# Minibinder mutations against the small subunit of anthranilate 1,2-dioxygenase

The target is the small subunit of anthranilate 1,2-dioxygenase from Pseudomonadota.

Target sequence: MQNMTPEQRQYAVEQFLYQMAEACDNQDWDHYLSYFAENVEFHVPQWRSEHEYTQDPRREMSLIYYANRAGLEDRVFRIRTGKSAACTPMPRTLHLINNVRCQPEQQGQQVIHVNWLTHYYRFGESRHFFGRATYHLLWQDQQLKITRKHVLVLNDKIDSVLDFYHL

Starting binder sequence: SPLRATAREAIRAVRQLRSELLVLNMQERFETFVEYIDEPEEDKQEALEEVEEAVEEQLREIRRRRRQ

Backbone model:
Amino acid sequence: MQNMTPEQRQYAVEQFLYQMAEACDNQDWDHYLSYFAENVEFHVPQWRSEHEYTQDPRREMSLIYYANRAGLEDRVFRIRTGKSAACTPMPRTLHLINNVRCQPEQQGQQVIHVNWLTHYYRFGESRHFFGRATYHLLWQDQQLKITRKHVLVLNDKIDSVLDFYHL
Amino acid sequence: SPLRATAREAIRAVRQLRSELLVLNMQERFETFVEYIDEPEEDKQEALEEVEEAVEEQLREIRRRRRQ
């Protein structure tokens, strides 16, 4: 709980996001997982129509939903076995995060909204996903941890498997 | 019911998929949904079996086409 100015807080949040994205692009999974709290909620809703998407993962199917970090840990484990055809070979990814908007911090909680774009290259083809995301961050031991990640994929498609490393 | 409607949606989607990976991914998404939905276990098991049957049928169809 430092007495950060809004500018200092913005900088800290942006650096956090860029470091997390870099860890993912470098496939540094231990470092990547370390950015998430053990009790993180990771949610990627499914679109219902052109203008509506699912809201409650306990009542409607999602593209991805993990009630805690174990879901991400399971995906990392499968990557490391080398036996998942979906991620063998892993795509080369490039995560771009921008338009970072911080809400006022409350009791160590930091809610932010971002736009994101991830390019990826696999089997000689360039593809991408893009959208909006909301992160809930909590200061723990002078570090930020993600307690909630809500990702809206604006170009939802059924022609490739969406996984955490596309987001 | 939301469970039954979602199962039918998943089955419909499975039947349109032409990749084993996409079929298996759809099954995984549905299984995750069932894990967290507040419905009786008997209904959950029935829905899981229906989707599993559709998945197995579609995987056989994909494999059959690959042999041609």
């Amino acid at each position: 709980m430092q007495n950060m100015t809004p500018e200092q807080r913005q900088y800290a949040v942006e650096q956090f996001l860029y470091q997390m994205a870099e860890a993912c692009d470098n496939q540094d999974w231990d470092h990547y997982l370390s950015y998430f709290a053990e009790n993180v909620e990771f949610h990627v809703p499914q679109w219902r129509s052109e203008h509506e998407y699912t809201q409650d993962p306990r009542r409607e199917m999602s593209l991805i939903y993990y009630a805690n970090r174990a879901g991400l840990e399971d995906r990392v484990f499968r990557i490391r076995t080398g036996k998942s055809a979906a991620c063998t070979p892993m795509p080369r990814t490039l995560h771009l995060i921008n338009n970072v908007r911080c809400q006022p911090e409350q009791q160590g909680q930091q809610v932010i909204h971002v736009n994101w774009l991830t390019h990826y290259y696999r089997f000689g083809e360039s593809r991408h996903f893009f959208g909006r995301a909301t992160y809930h961050l909590l200061w723990q031991d002078q570090q930020l941890k993600i307690t909630r990640k809500h990702v809206l994929v604006l170009n939802d498609k059924i022609d490739s498997v969406l996984d955490f490393y596309h987001l | 019911s939301p469970l039954r409607a979602t199962a039918r949606e998943a089955i419909r989607a499975v039947r349109q998929l032409r990749s084993e990976l996409l079929v298996l991914n759809m099954q995984e998404r549905f299984e995750t949904f069932v894990e967290y939905i507040d419905e009786p276990e008997e209904d959950k098991q029935e829905a899981l079996e229906e989707v599993e049957e559709a998945v197995e049928e579609q995987l056989r169809e994909i494999r059959r086409r690959r042999r041609q």

All structures and binding outcomes here are computational predictions, and none has been measured.

1. Mutating Arg29 to Ala, in the binder's second helix, is predicted to impair binding severely. The arginine hydrogen-bonds to the target's Gln46 and Ser62 backbone while lying against Met61 and Leu63. A methyl group offers neither that reach nor those hydrogen bonds, which may be why the mutant has no reliable placement. The starting design remains the incumbent, the best so far.

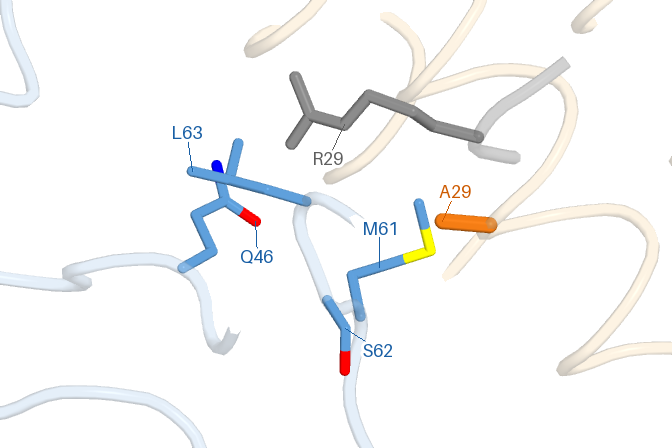
Arg29 to Ala, with the old side chain in gray, the new one in orange, and target residues Gln46, Met61, Ser62 and Leu63 in blue. The close-ups each come from a single predicted structure, whose polar contacts are dashed; the text counts only contacts that most of the models share.

2. Phe33 to Val, one turn along the same helix, is predicted to impair binding greatly. The ring rests on a target loop at Arg59, Glu60 and Met61, whereas the mutant cannot be docked with confidence. Valine is probably too short to cover this stretch, and its branched side chain is less suited to a helix.

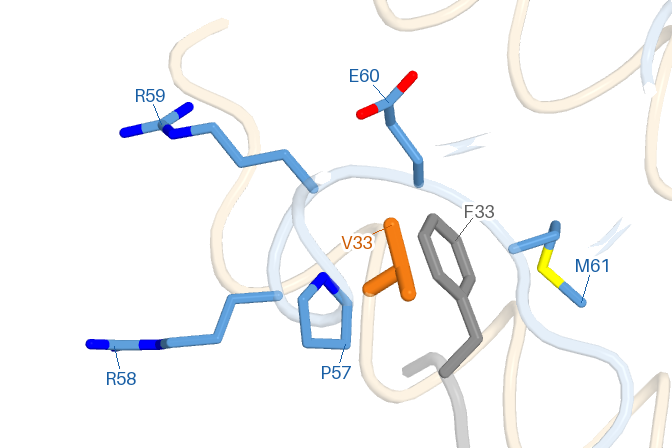
Phe33 to Val beside target residues Pro57 through Met61.

3. Arg29 to Leu together with Phe30 to Tyr is predicted to impair binding sharply. Leucine cannot make the arginine's hydrogen bonds, and tyrosine adds a hydroxyl to a ring that sits against the target's Met61. No convincing complex emerges, and the effects of the two mutations cannot be separated.

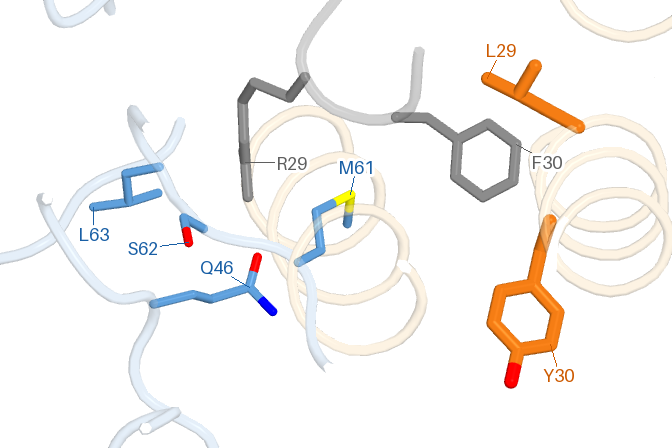
Arg29 to Leu and Phe30 to Tyr, overlaid on the incumbent's pose, with target residues Gln46, Met61, Ser62 and Leu63.

4. Glu9 to Asp, in the binder's first helix, leaves predicted binding about the same. Glutamate hydrogen-bonds to the target's Gln46, while aspartate, with the same charge and one less methylene, makes no lasting contact. That bond therefore seems to contribute little in this design. The incumbent keeps Glu9.

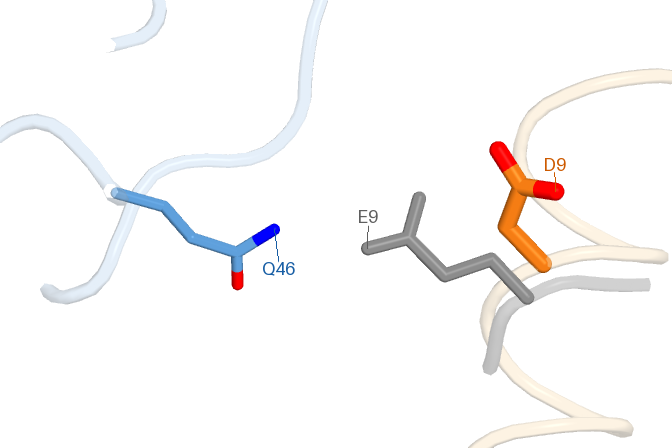
Glu9 to Asp near the target's Gln46.

5. Changing Thr6 to Ala in the first helix is predicted to improve binding. Threonine lies against the target's Met61, which alanine only grazes, but the binder's Pro2 now meets target Arg59 and its Glu9 meets Met61. The smaller, helix-favoring residue may let this helix settle more closely on the target loop. This mutant becomes the incumbent.

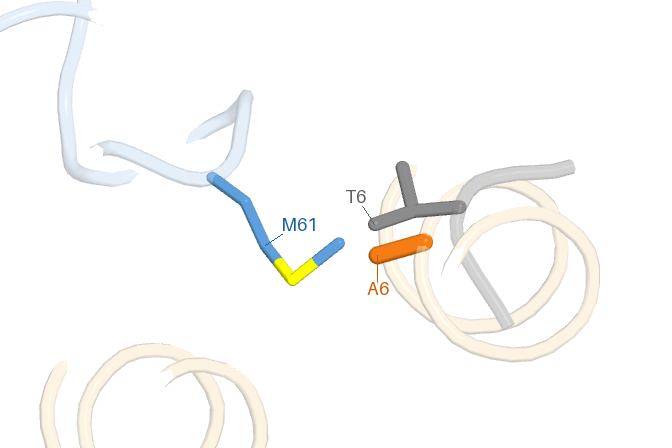
Thr6 to Ala next to the target's Met61.

6. The combination of Glu9 to Trp and Phe30 to Ile is predicted to impair binding heavily. Tryptophan still touches the target's Gln46 and Met61 but loses the hydrogen bond to Gln46. Isoleucine stays on Met61, and the binder's Arg29 regains contact there. These modest contact changes do not explain so large a loss.

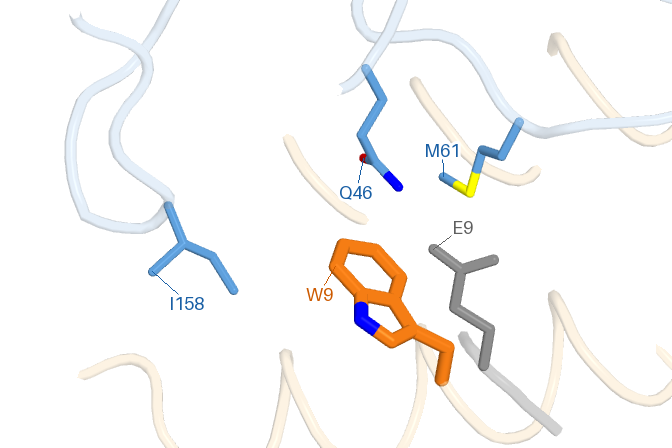
Glu9 to Trp with target residues Gln46, Met61 and Ile158.

7. Ala10 to Met in the first helix, with Ile37 to Glu in the loop after the second, is predicted to impair binding severely. Ala10 sits against the target's Met61 and Ile37 brushes its Arg58; the mutant has no dependable bound position. Methionine may crowd a space that suits alanine, though the new charge at position 37 could also be responsible.

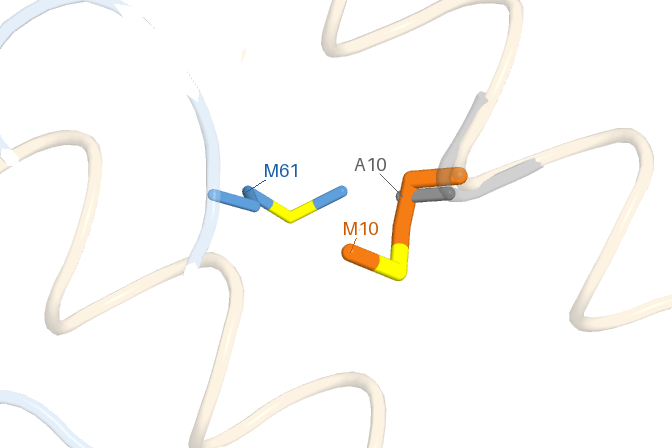
Ala10 to Met, superimposed on the incumbent's pose, beside the target's Met61.

8. Pairing Glu9 to Asn with Phe30 to Glu is predicted to impair binding greatly. Both original residues touch the target's Met61, and Glu9 also bonds to its Gln46. Where the mutant would sit is uncertain. Replacing an aromatic ring with a carboxylate beside a nonpolar methionine is a plausible cost, but that mutation is not tested alone.

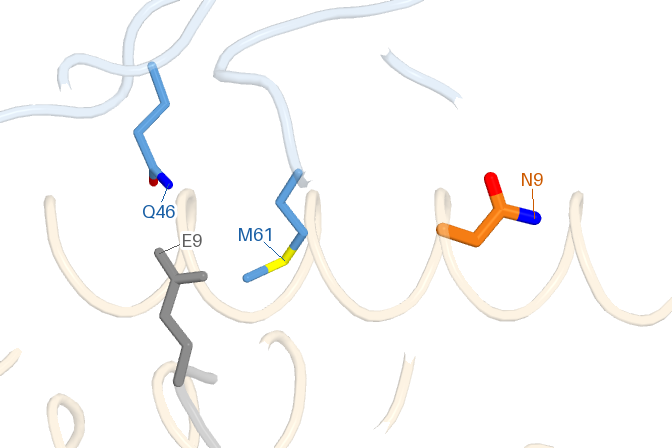
Glu9 to Asn, overlaid on the incumbent's pose, with target residues Gln46 and Met61.

9. With Arg29 to Val, a large impairment of binding is predicted. In the incumbent, the arginine bonds to the target's Gln46 and Ser62 backbone and leans on Leu63. Valine, like alanine, yields no well-defined complex, which suggests that a short nonpolar side chain cannot stand in for this long polar one.

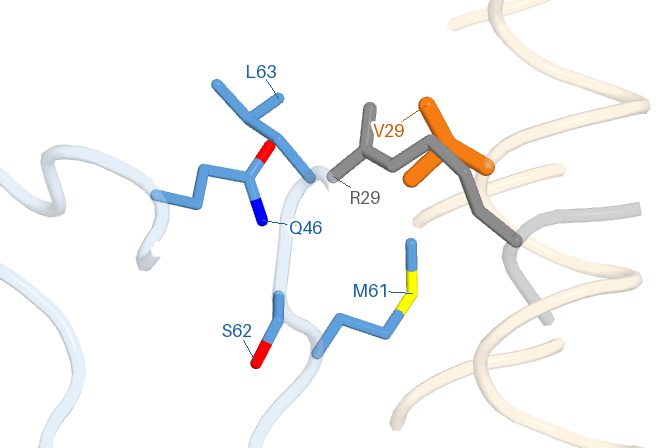
Arg29 to Val among target residues Gln46, Met61, Ser62 and Leu63.

10. Tyr36 to Ile, at the end of the second helix, is predicted to impair binding sharply. Tyrosine lies against the target's Tyr65 and Ala67 and hydrogen-bonds to the Ala67 backbone. Isoleucine has neither a flat ring nor a hydroxyl, and losing one or both may explain why the mutant cannot be placed reliably.

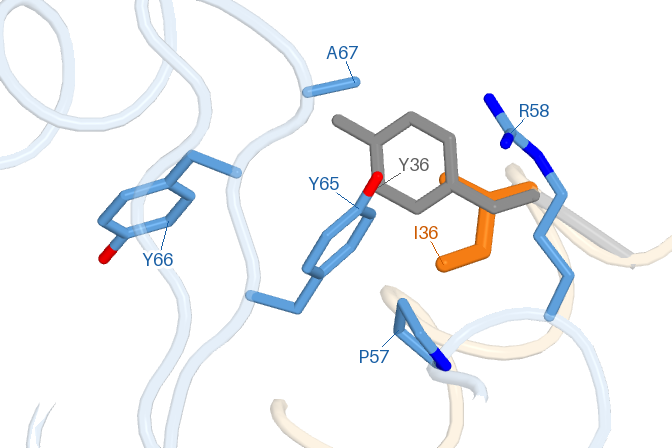
Tyr36 to Ile, set on the incumbent's pose, with target residues Pro57, Arg58, Tyr65, Tyr66 and Ala67.

11. Arg29 to Tyr plus Phe33 to Asp is predicted to impair binding drastically. The mutant gives up both the arginine that bonds to the target's Gln46 and Ser62 and the ring covering its Arg59 through Met61, and no credible complex results. Although aspartate might in principle pair with a target arginine, it offers little surface for packing. Either mutation could account for the loss.

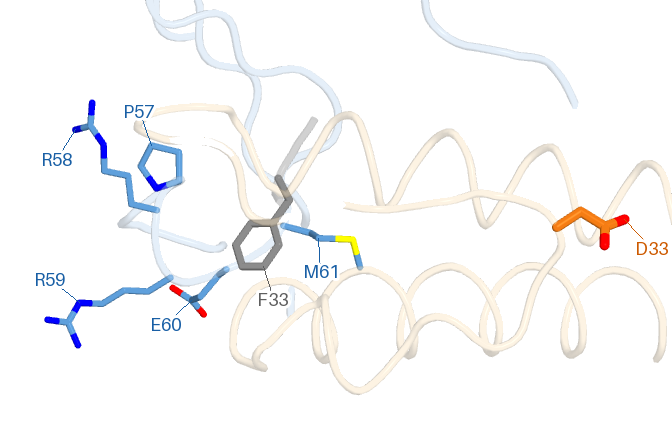
Phe33 to Asp, overlaid on the incumbent's pose, beside target residues Pro57 through Met61.

12. Mutating Leu21 to Pro, early in the second helix, is predicted to improve binding. The incumbent's leucine only skims the target's Ala85, Ala86 and Val161, and proline keeps just a light touch on Val161, so the contacts do not explain the gain. Proline is often well accommodated in a helix's first turn and may steady the backbone here. The new incumbent carries Ala6 and Pro21.

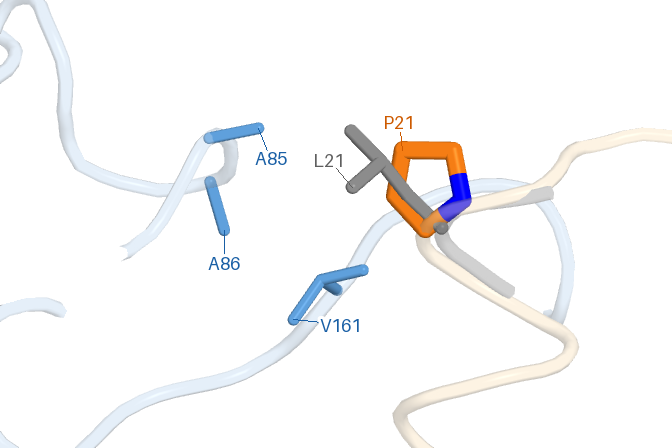
Leu21 to Pro with target residues Ala85, Ala86 and Val161.

13. Together, Asn25 to Gln in the second helix and Ile37 to Thr in the following loop are predicted to improve binding. Glutamine keeps the contact with the target's Val161 and adds a hydrogen bond to the Leu162 backbone, presumably through its extra length. Threonine turns a packing contact with target Arg58 into a hydrogen bond to its backbone. Meanwhile, binder Arg29 trades its bonds to Gln46 and Ser62 for one to the target's Leu63 backbone, and binder Tyr36 loses its bond to Ala67. Neither mutation can be credited alone, and both pass into the incumbent.

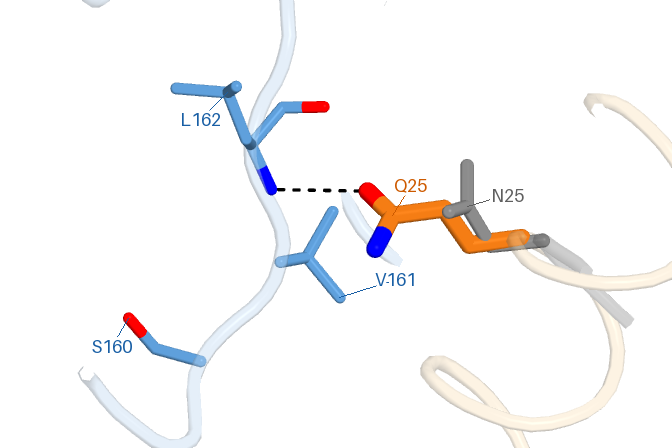
Asn25 to Gln beside target residues Ser160, Val161 and Leu162.

14. Thr32 to Met with Tyr36 to Trp, both in the second helix, makes little difference to predicted binding. Threonine touches the target's Tyr65, whereas methionine reaches Ile64 and Tyr66. Tryptophan keeps the tyrosine's packing against target Tyr65 and Ala67, although the hydrogen bond from its backbone to Arg58 is lost. Given the isoleucine result, an aromatic ring may be what matters at position 36. Neither mutation is kept.

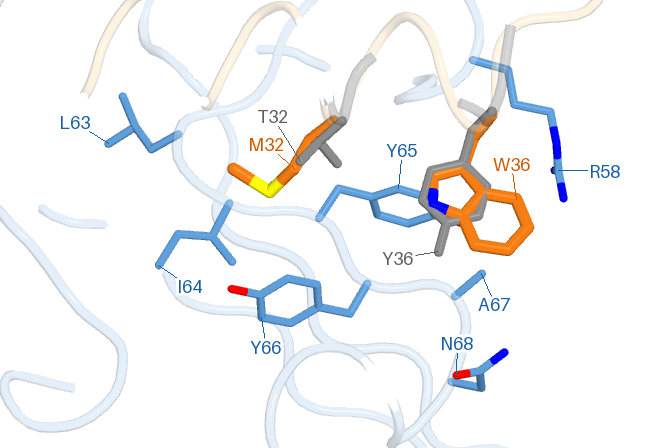
Thr32 to Met and Tyr36 to Trp with target residues Arg58 and Leu63 through Asn68.

15. Arg29 to Ile is predicted to impair binding. Isoleucine rests against the target's Met61 and Leu63 but cannot make the arginine's hydrogen bond to the Leu63 backbone, so nonpolar contact alone appears insufficient. The loss is smaller than with alanine or valine, perhaps because isoleucine is larger or because this incumbent has more support elsewhere. Arg29 stays.

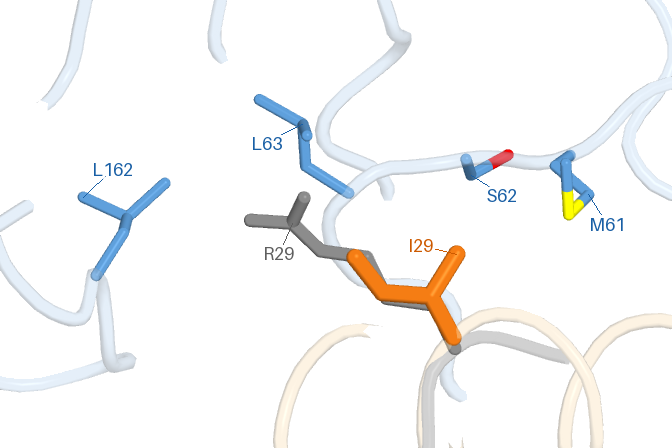
Arg29 to Ile among target residues Met61, Ser62, Leu63 and Leu162.

16. Combining Glu9 to Leu with Thr37 to Lys is predicted to impair binding severely. In this incumbent, Glu9 forms a salt bridge with the target's Arg48 as well as bonding to Gln46 and touching Met61, while Thr37 bonds to the target's Arg58 backbone. The mutant has no trustworthy placement. Removing an acid and adding a base probably suits this arginine-rich surface poorly, though each mutation's share is unknown.

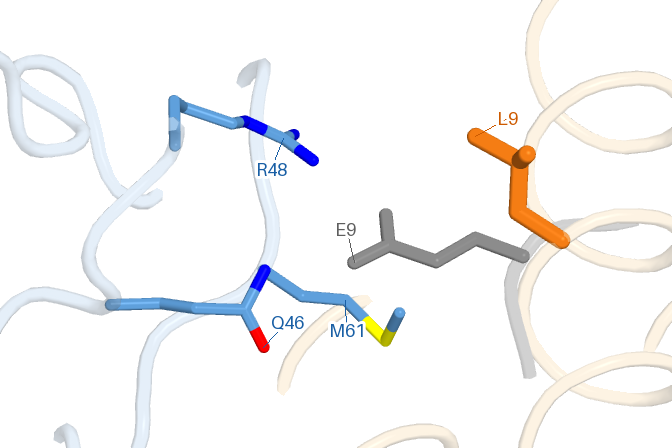
Glu9 to Leu, superimposed on the incumbent's pose, with target residues Gln46, Arg48 and Met61.

17. Ala6 to Ser along with Glu9 to His is predicted to impair binding. Alanine now sits against the target's Met61, while the more polar serine only brushes Arg59, Glu60 and Met61. Histidine preserves the Gln46 hydrogen bond and the Met61 contact but loses the salt bridge to target Arg48. Looser packing, the missing charge or both may be the cause, and the incumbent stands.

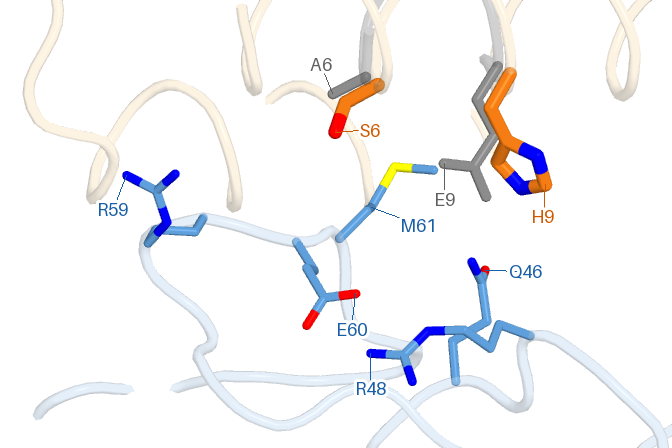
Ala6 to Ser and Glu9 to His with target residues Gln46, Arg48, Arg59, Glu60 and Met61.

The best design overall is mutant 13, which carries Thr6 to Ala, Leu21 to Pro, Asn25 to Gln and Ile37 to Thr. Its interface is modelled with confidence, and it is predicted to bind far better than the starting design.

Final binder sequence: SPLRAAAREAIRAVRQLRSEPLVLQMQERFETFVEYTDEPEEDKQEALEEVEEAVEEQLREIRRRRRQ

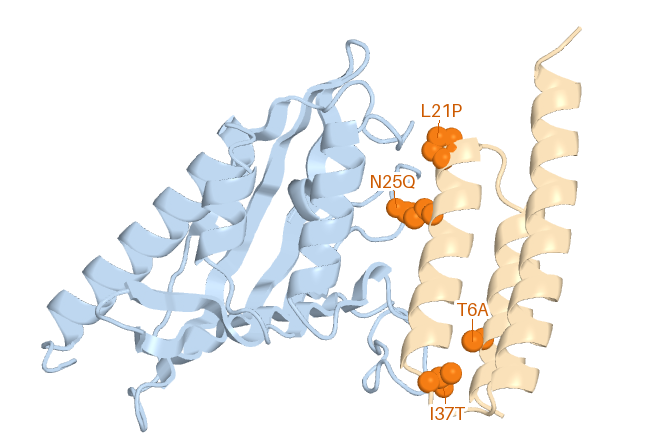
The final complex, with the target in pale blue, the binder in pale orange and the side chains that differ from the start as orange spheres.

The predictions favor a binder that surrounds the target's Met61 with nonpolar surface and uses its second helix to hydrogen-bond to the target backbone. Single mutations give the clearest support to three binder positions: a long hydrogen-bond donor, arginine, at 29; phenylalanine at 33, over the target's Arg58 to Met61 loop; and an aromatic ring at 36, against target Tyr65 and Ala67. Alanine is favored at position 6, as is proline at 21, where direct contact is minimal.

Paired mutations give less direct support for keeping Ala10 small and Phe30 aromatic, and for the neutral polar Gln25 and Thr37, which reach the target backbone at Leu162 and Arg58. Acidic binder residues complement the target's arginines, with Glu9 meeting Arg48 and the untested Glu28 meeting Arg75 and Arg78. The predictions argue against nonpolar replacements at 29 and branched aliphatic residues in place of the rings at 33 and 36, and more tentatively against losing the acid at 9 or placing either charge at 37.